Designing an antibody Fv against an AsnC/Lrp ligand binding domain

How does an antibody grip a surface where hydrophobic side chains lie among charged ones? Covering leucine and isoleucine is generally favorable, but it also strips water from neighboring glutamates and lysines, which then need new partners. This is the problem posed by a site of helices, strands and loops on the transcription regulator AsnC/Lrp ligand binding domain-containing protein from Alphaproteobacteria. Every structure and outcome here reflects a computed prediction, not a laboratory measurement.

Target sequence: MRRLFVQIKCKLGLWRGIANEIAIKELHSEIYSNNGEYDIVTKTYLENFNEAPNLVSKMMSNIEGIEKTSTMFAFDPF

Starting antibody: VH: DVQLQESGPSLVKPSQTLSLTCSVTGDSITSGRWSWIRKFPGNRLEYMGYVARHRPPYYNPSLKSRISITRDTSKNQYYLDLNSVTTEDTATYYCANLAPGYWGQGTLVTVSA VL: DIVLTQSPATLSVTPGNSVSLSCRASQSVDRNLHWYQQKSHESPRLLIKFATRSESGIPSRFSGSGSGTDFTLSINSVETEDFGMYFCQQLMGLPYTFGGGTKLEIK

Numbering is sequential along each chain. Antibody residues carry VH or VL, and unprefixed residues belong to the target. Initially, VH Arg33 and VH Arg55 form salt bridges with Glu26 in a target loop, while VL lies against the helix bearing Asn20, Glu21 and Ile24. Each mutant is compared with its parent, the best design so far.

The first mutant, VH p.Arg33Asn + VL p.Asn32Asp + VL p.Leu91Ile, is expected to be a much weaker binder. The original residues provide, respectively, a salt bridge to Glu26, a hydrogen bond to Asn20 and packing against Ile24. The mutant cannot be placed reliably on the target, and no single mutation can be blamed.

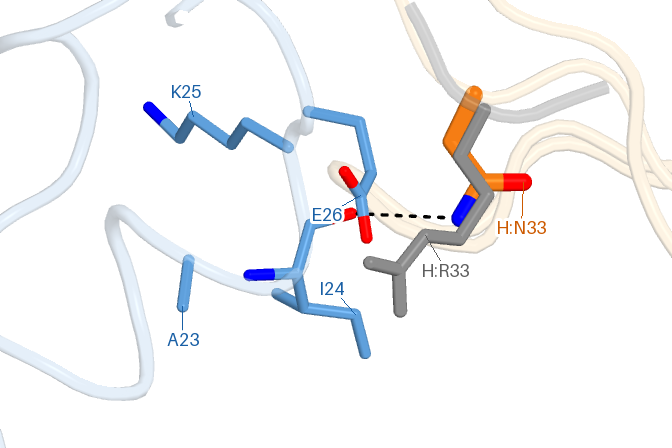
VH p.Arg33Asn near Ile24 and Glu26, with the old side chain gray, the new one orange and target residues blue. Here and below, any dashes link polar atoms that lie close in one sampled model; the discussion ignores those that don't recur across predictions.

VH p.Gly32Gln is also expected to give a far weaker binder. The glycine, in CDR-H1, makes a backbone-to-backbone hydrogen bond with Glu26. With glutamine there is no dependable binding geometry, so contacts cannot reveal the cause.

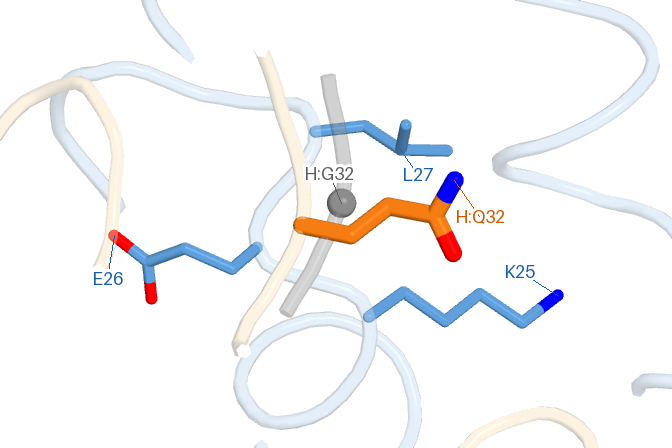
VH p.Gly32Gln beside target Lys25, Glu26 and Leu27.

With VH p.Ser31Arg + VH p.Gly32Ala + VH p.Arg53Tyr, a weaker binder is expected. VH Arg31 reaches further than serine, pairing with Glu51, packing against Leu55 and hydrogen bonding to the backbones of Leu27 and Tyr45. VH Ala32 retains the bond to Glu26. However, VH Tyr53 gives up its predecessor's salt bridge with Glu51, and VH Ala52 loses its packing against Glu26. These losses may outweigh the gains.

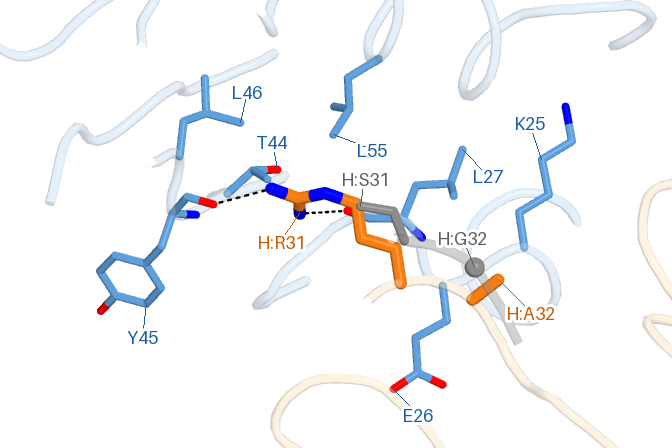
VH p.Ser31Arg + VH p.Gly32Ala with target Glu26, Leu27, Tyr45 and Leu55.

VH p.Ser31Tyr + VH p.Gly32Trp + VH p.His54Tyr is expected to be a stronger binder and becomes the parent. VH Tyr31 covers Leu27, Leu55 and Lys58 and hydrogen bonds to Glu51. VH Trp32 trades the backbone bond for packing against Lys25, Leu27 and Lys58. In CDR-H2, VH Tyr54 stays on His28 and Ser29, extends to Thr44 and Tyr45, and hydrogen bonds to the Tyr45 backbone instead of Ser29. Aromatic rings plausibly suit both the leucines and the hydrocarbon stems of the lysines, though the credit belongs to the set.

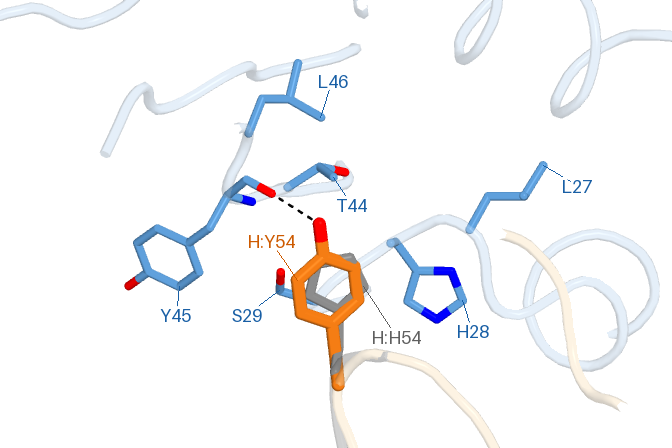
VH p.His54Tyr with target His28, Ser29, Thr44 and Tyr45.

VH p.Ala52Pro leaves the expected binding strength about unchanged, and alanine stays. Alanine rests against Glu26, whereas proline only grazes it. VH Arg55 also loses packing there, while VH Arg33 gains some against Ile24, so the changes may cancel.

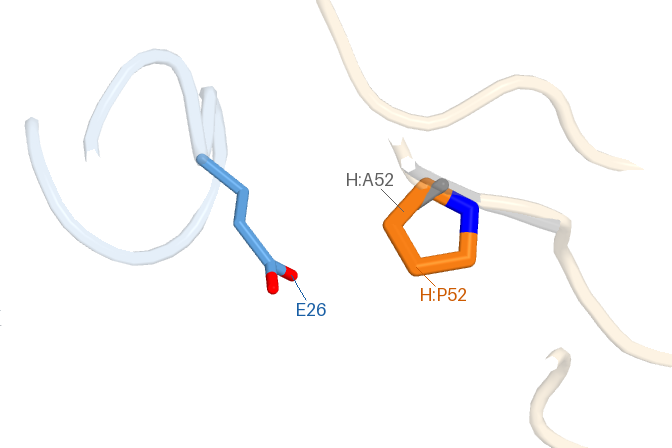
VH p.Ala52Pro next to target Glu26.

A much weaker binder is expected from VL p.Phe50Leu. In CDR-L2, phenylalanine spans Glu21 and Ile24, but leucine reaches only Glu21. Elsewhere, VH Tyr31 loses Lys58 and VH Ala99 gains Lys25. The broad ring seems necessary to cover the helix's hydrophobic patch.

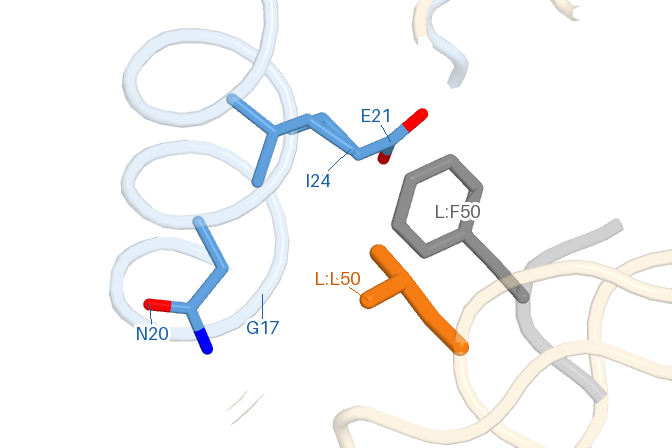
VL p.Phe50Leu facing target Glu21 and Ile24.

VL p.Tyr96Ile, in CDR-L3, is expected to make a weaker binder. Tyrosine only brushes Ile24, and isoleucine has no lasting contact. VH Tyr31 again loses Lys58. So little direct contact hardly explains the result; perhaps the ring supports neighboring antibody loops.

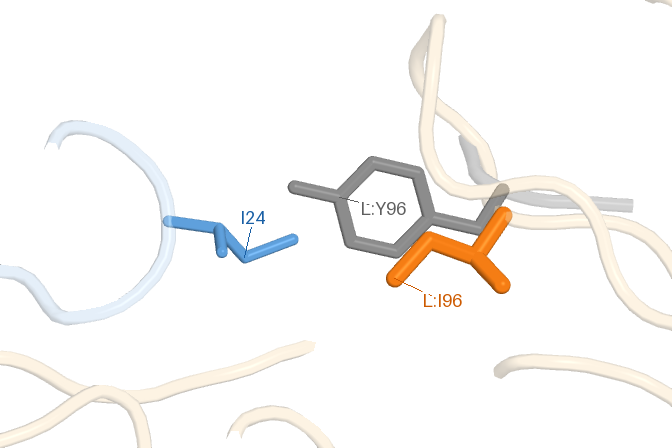
VL p.Tyr96Ile near target Ile24.

The mutant VL p.Asn32Ser is expected to be a stronger binder, and serine is carried forward. This CDR-L1 residue keeps its hydrogen bond to Asn20 while shedding its packing there. Two hydrogen bonds to the target backbone appear, from VL Asp30 to Gly17 and from VH Arg33 to Ala23. A shorter side chain may let both chains settle better against the helix.

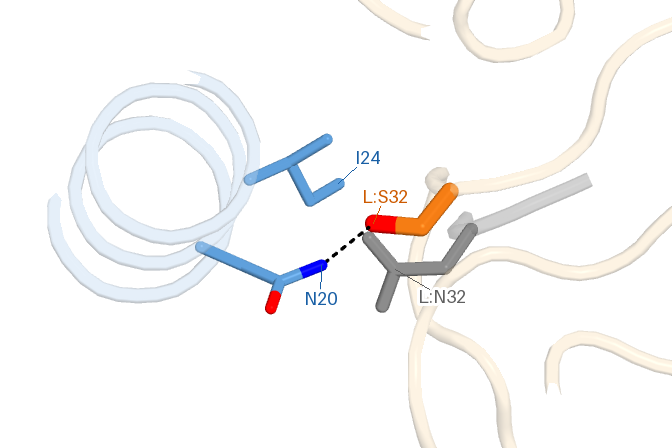
VL p.Asn32Ser with target Asn20 and Ile24.

For VH p.Ala52Lys, the expectation is a far weaker binder. Lysine keeps the packing against Glu26 and adds a salt bridge to it, plus a hydrogen bond to the His28 backbone. Yet VH Tyr31 loses Leu27 and Lys58, and VH Arg33 loses a backbone bond to Lys25. A third positive side chain around Glu26 may crowd the site and displace CDR-H1.

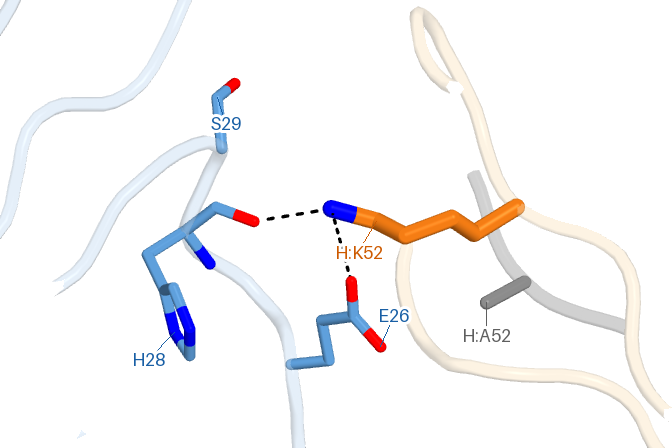
VH p.Ala52Lys among target Glu26, His28 and Ser29.

VH p.Trp32Asn is expected to be a much weaker binder. Asparagine hydrogen bonds to the backbones of Lys25 and Glu26 and still meets Leu27, but the packing against both lysines disappears. VH Arg33 also loses both of its bonds to the target backbone. New polar contacts apparently cannot replace the large indole surface.

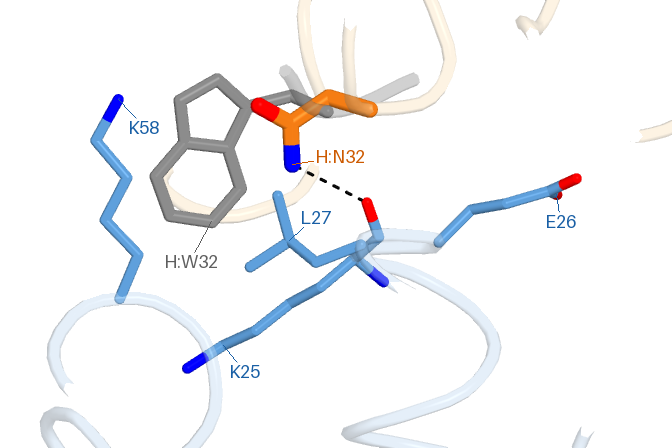
VH p.Trp32Asn with target Lys25, Glu26, Leu27 and Lys58.

From VL p.Arg31Phe, a weaker binder is expected. Arginine skims Gly13 and Leu14, while phenylalanine finds no stable partner. The neighboring VL Asp30 loses its bond to Gly17, suggesting an indirect effect through CDR-L1.

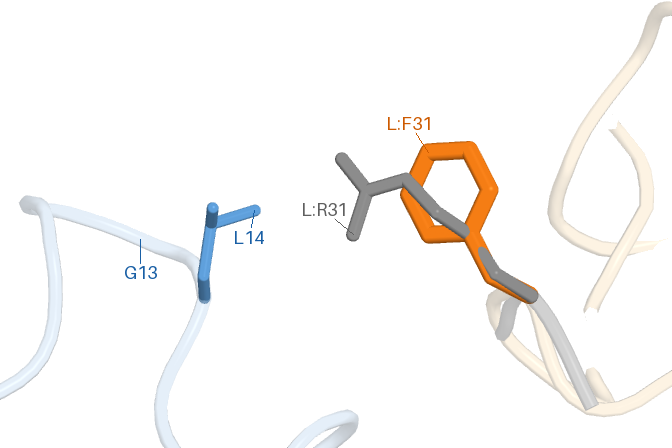
VL p.Arg31Phe near target Gly13 and Leu14.

Together, VH p.Arg33Lys + VL p.Asp30Tyr + VL p.Ser32Thr are expected to yield a far weaker binder. VH Lys33 preserves the Glu26 salt bridge but lacks arginine's contacts with Ala23, Ile24 and Lys25. VL Tyr30 exchanges the Gly17 bond for packing against Arg16, and VL Thr32 loses the Asn20 bond. The depleted hydrogen bond network is a likely cause, although the individual effects cannot be separated.

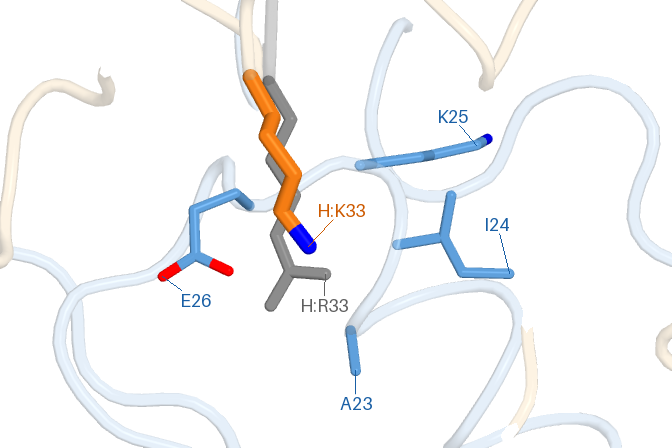
VH p.Arg33Lys alongside target Ala23 through Glu26.

With VH p.Tyr50His, the antibody is expected to be a stronger binder, and this mutant becomes the parent. Both side chains make only glancing contact with Glu26. VL Met92 gains packing against Arg16, while VH Tyr31 loses its Glu51 bond and VH Arg55 its packing against Glu26. These contacts do not explain the improvement.

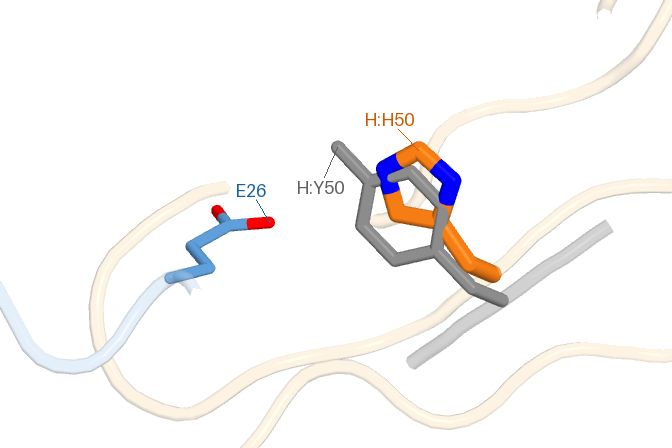
VH p.Tyr50His near target Glu26.

In CDR-H3, VH p.Leu98Pro is expected to produce a weaker binder. Leucine's marginal contact with Ile24 vanishes. VH Tyr31 and VH Arg55 gain contacts, but VH Arg33 loses Lys25, VL Asp30 loses Gly17 and VL Met92 loses Arg16. Proline's constrained backbone may shift how the antibody meets the helix.

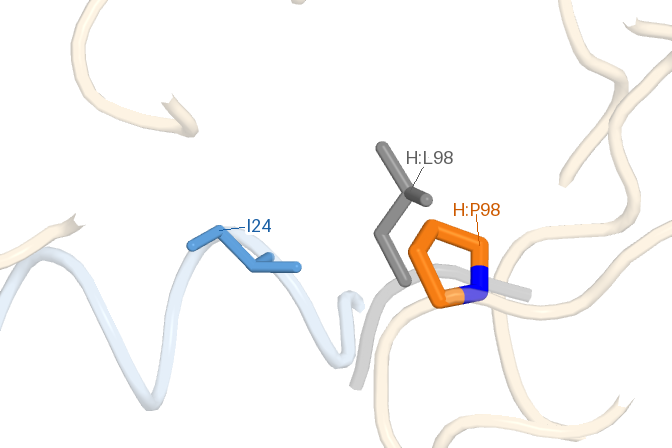
VH p.Leu98Pro beside target Ile24.

VH p.Arg33Tyr is expected to be a much weaker binder. Tyrosine lies against Ile24, Lys25 and Glu26 and hydrogen bonds to the Ile24 backbone, but forfeits the salt bridge and the bonds to Ala23 and Lys25. Arginine's combination of charge, reach and hydrogen bond donors appears to matter more here than aromatic surface.

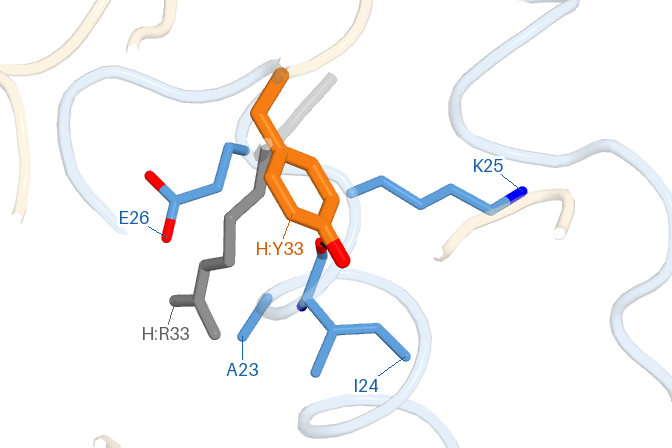
VH p.Arg33Tyr with target Ala23 through Glu26.

A far weaker binder is likewise expected from VL p.Ser32Arg. Arginine keeps the Asn20 hydrogen bond and adds packing, but the bonds to Gly17 and Ala23 that arrived with serine disappear, and VL Arg53 leaves Glu64. As with asparagine, extra bulk here seems to disturb the fit against the helix.

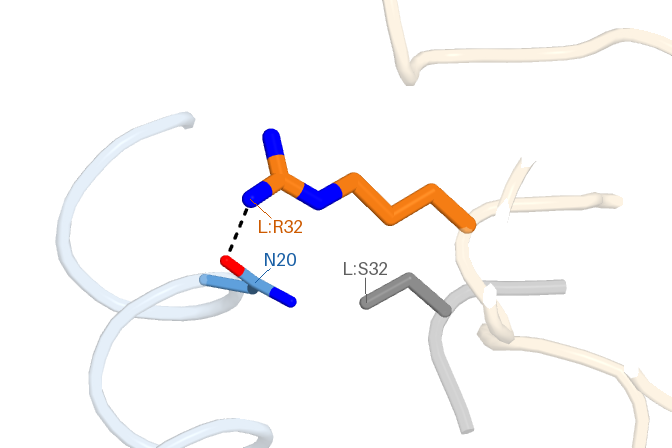
VL p.Ser32Arg facing target Asn20.

VH p.Arg33Asn + VH p.Arg53Ser + VL p.Asp30Asn is expected to be a weaker binder. VH Asn33 touches Glu26 and bonds to the Ile24 backbone but cannot form a salt bridge. VH Ser53 no longer reaches Glu51, and VL Asn30 loses the Gly17 bond. Removing two salt bridges plausibly contributes, though neither loss is isolated here.

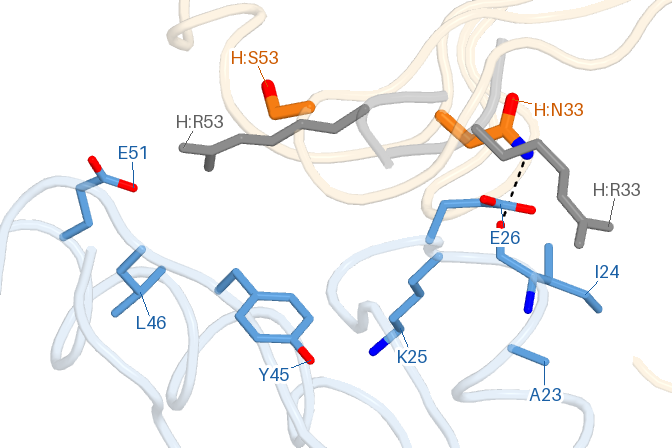
VH p.Arg33Asn + VH p.Arg53Ser with target Ile24, Glu26 and Glu51.

The best design overall carries VH p.Ser31Tyr + VH p.Gly32Trp + VH p.Tyr50His + VH p.His54Tyr + VL p.Asn32Ser. It is expected to be a much stronger binder than the starting antibody, and its interface is predicted with confidence.

Final antibody: VH: DVQLQESGPSLVKPSQTLSLTCSVTGDSITYWRWSWIRKFPGNRLEYMGHVARYRPPYYNPSLKSRISITRDTSKNQYYLDLNSVTTEDTATYYCANLAPGYWGQGTLVTVSA VL: DIVLTQSPATLSVTPGNSVSLSCRASQSVDRSLHWYQQKSHESPRLLIKFATRSESGIPSRFSGSGSGTDFTLSINSVETEDFGMYFCQQLMGLPYTFGGGTKLEIK

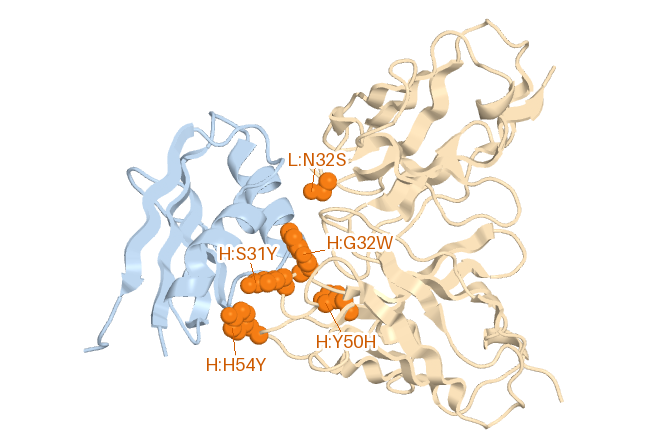
The final complex, with the target pale blue, the antibody pale orange and side chains that differ from the start as orange spheres.

The predictions favor a binder that pairs the target's charges and surrounds them with aromatic packing. At the center, VH Arg33 meets Glu26 and the backbone just before it, supported by VH Arg55. Further salt bridges join VH Arg53 to Glu51, VH Asp27 to Lys58 and VL Arg53 to Glu21, though none is tested alone. VH Trp32 covers Leu27 and the nearby lysines, and VL Phe50 covers Ile24. VH Tyr31 and VH Tyr54 extend the packing, with support only as part of a set.

Elsewhere, the predictions favor a small hydrogen bonding residue like VL Ser32, a compact one like VH Ala52 and, for unclear reasons, VH His50. They argue against long, positive side chains at VL position 32 or VH position 52, against shrinking VH Trp32 or VL Phe50, and against treating VL Arg31, VL Tyr96 and VH Leu98 as dispensable because they hardly meet the target. Above all, they disfavor gaining a local contact at the expense of the hydrogen bonds to the backbone of Gly17, Ala23 and Lys25.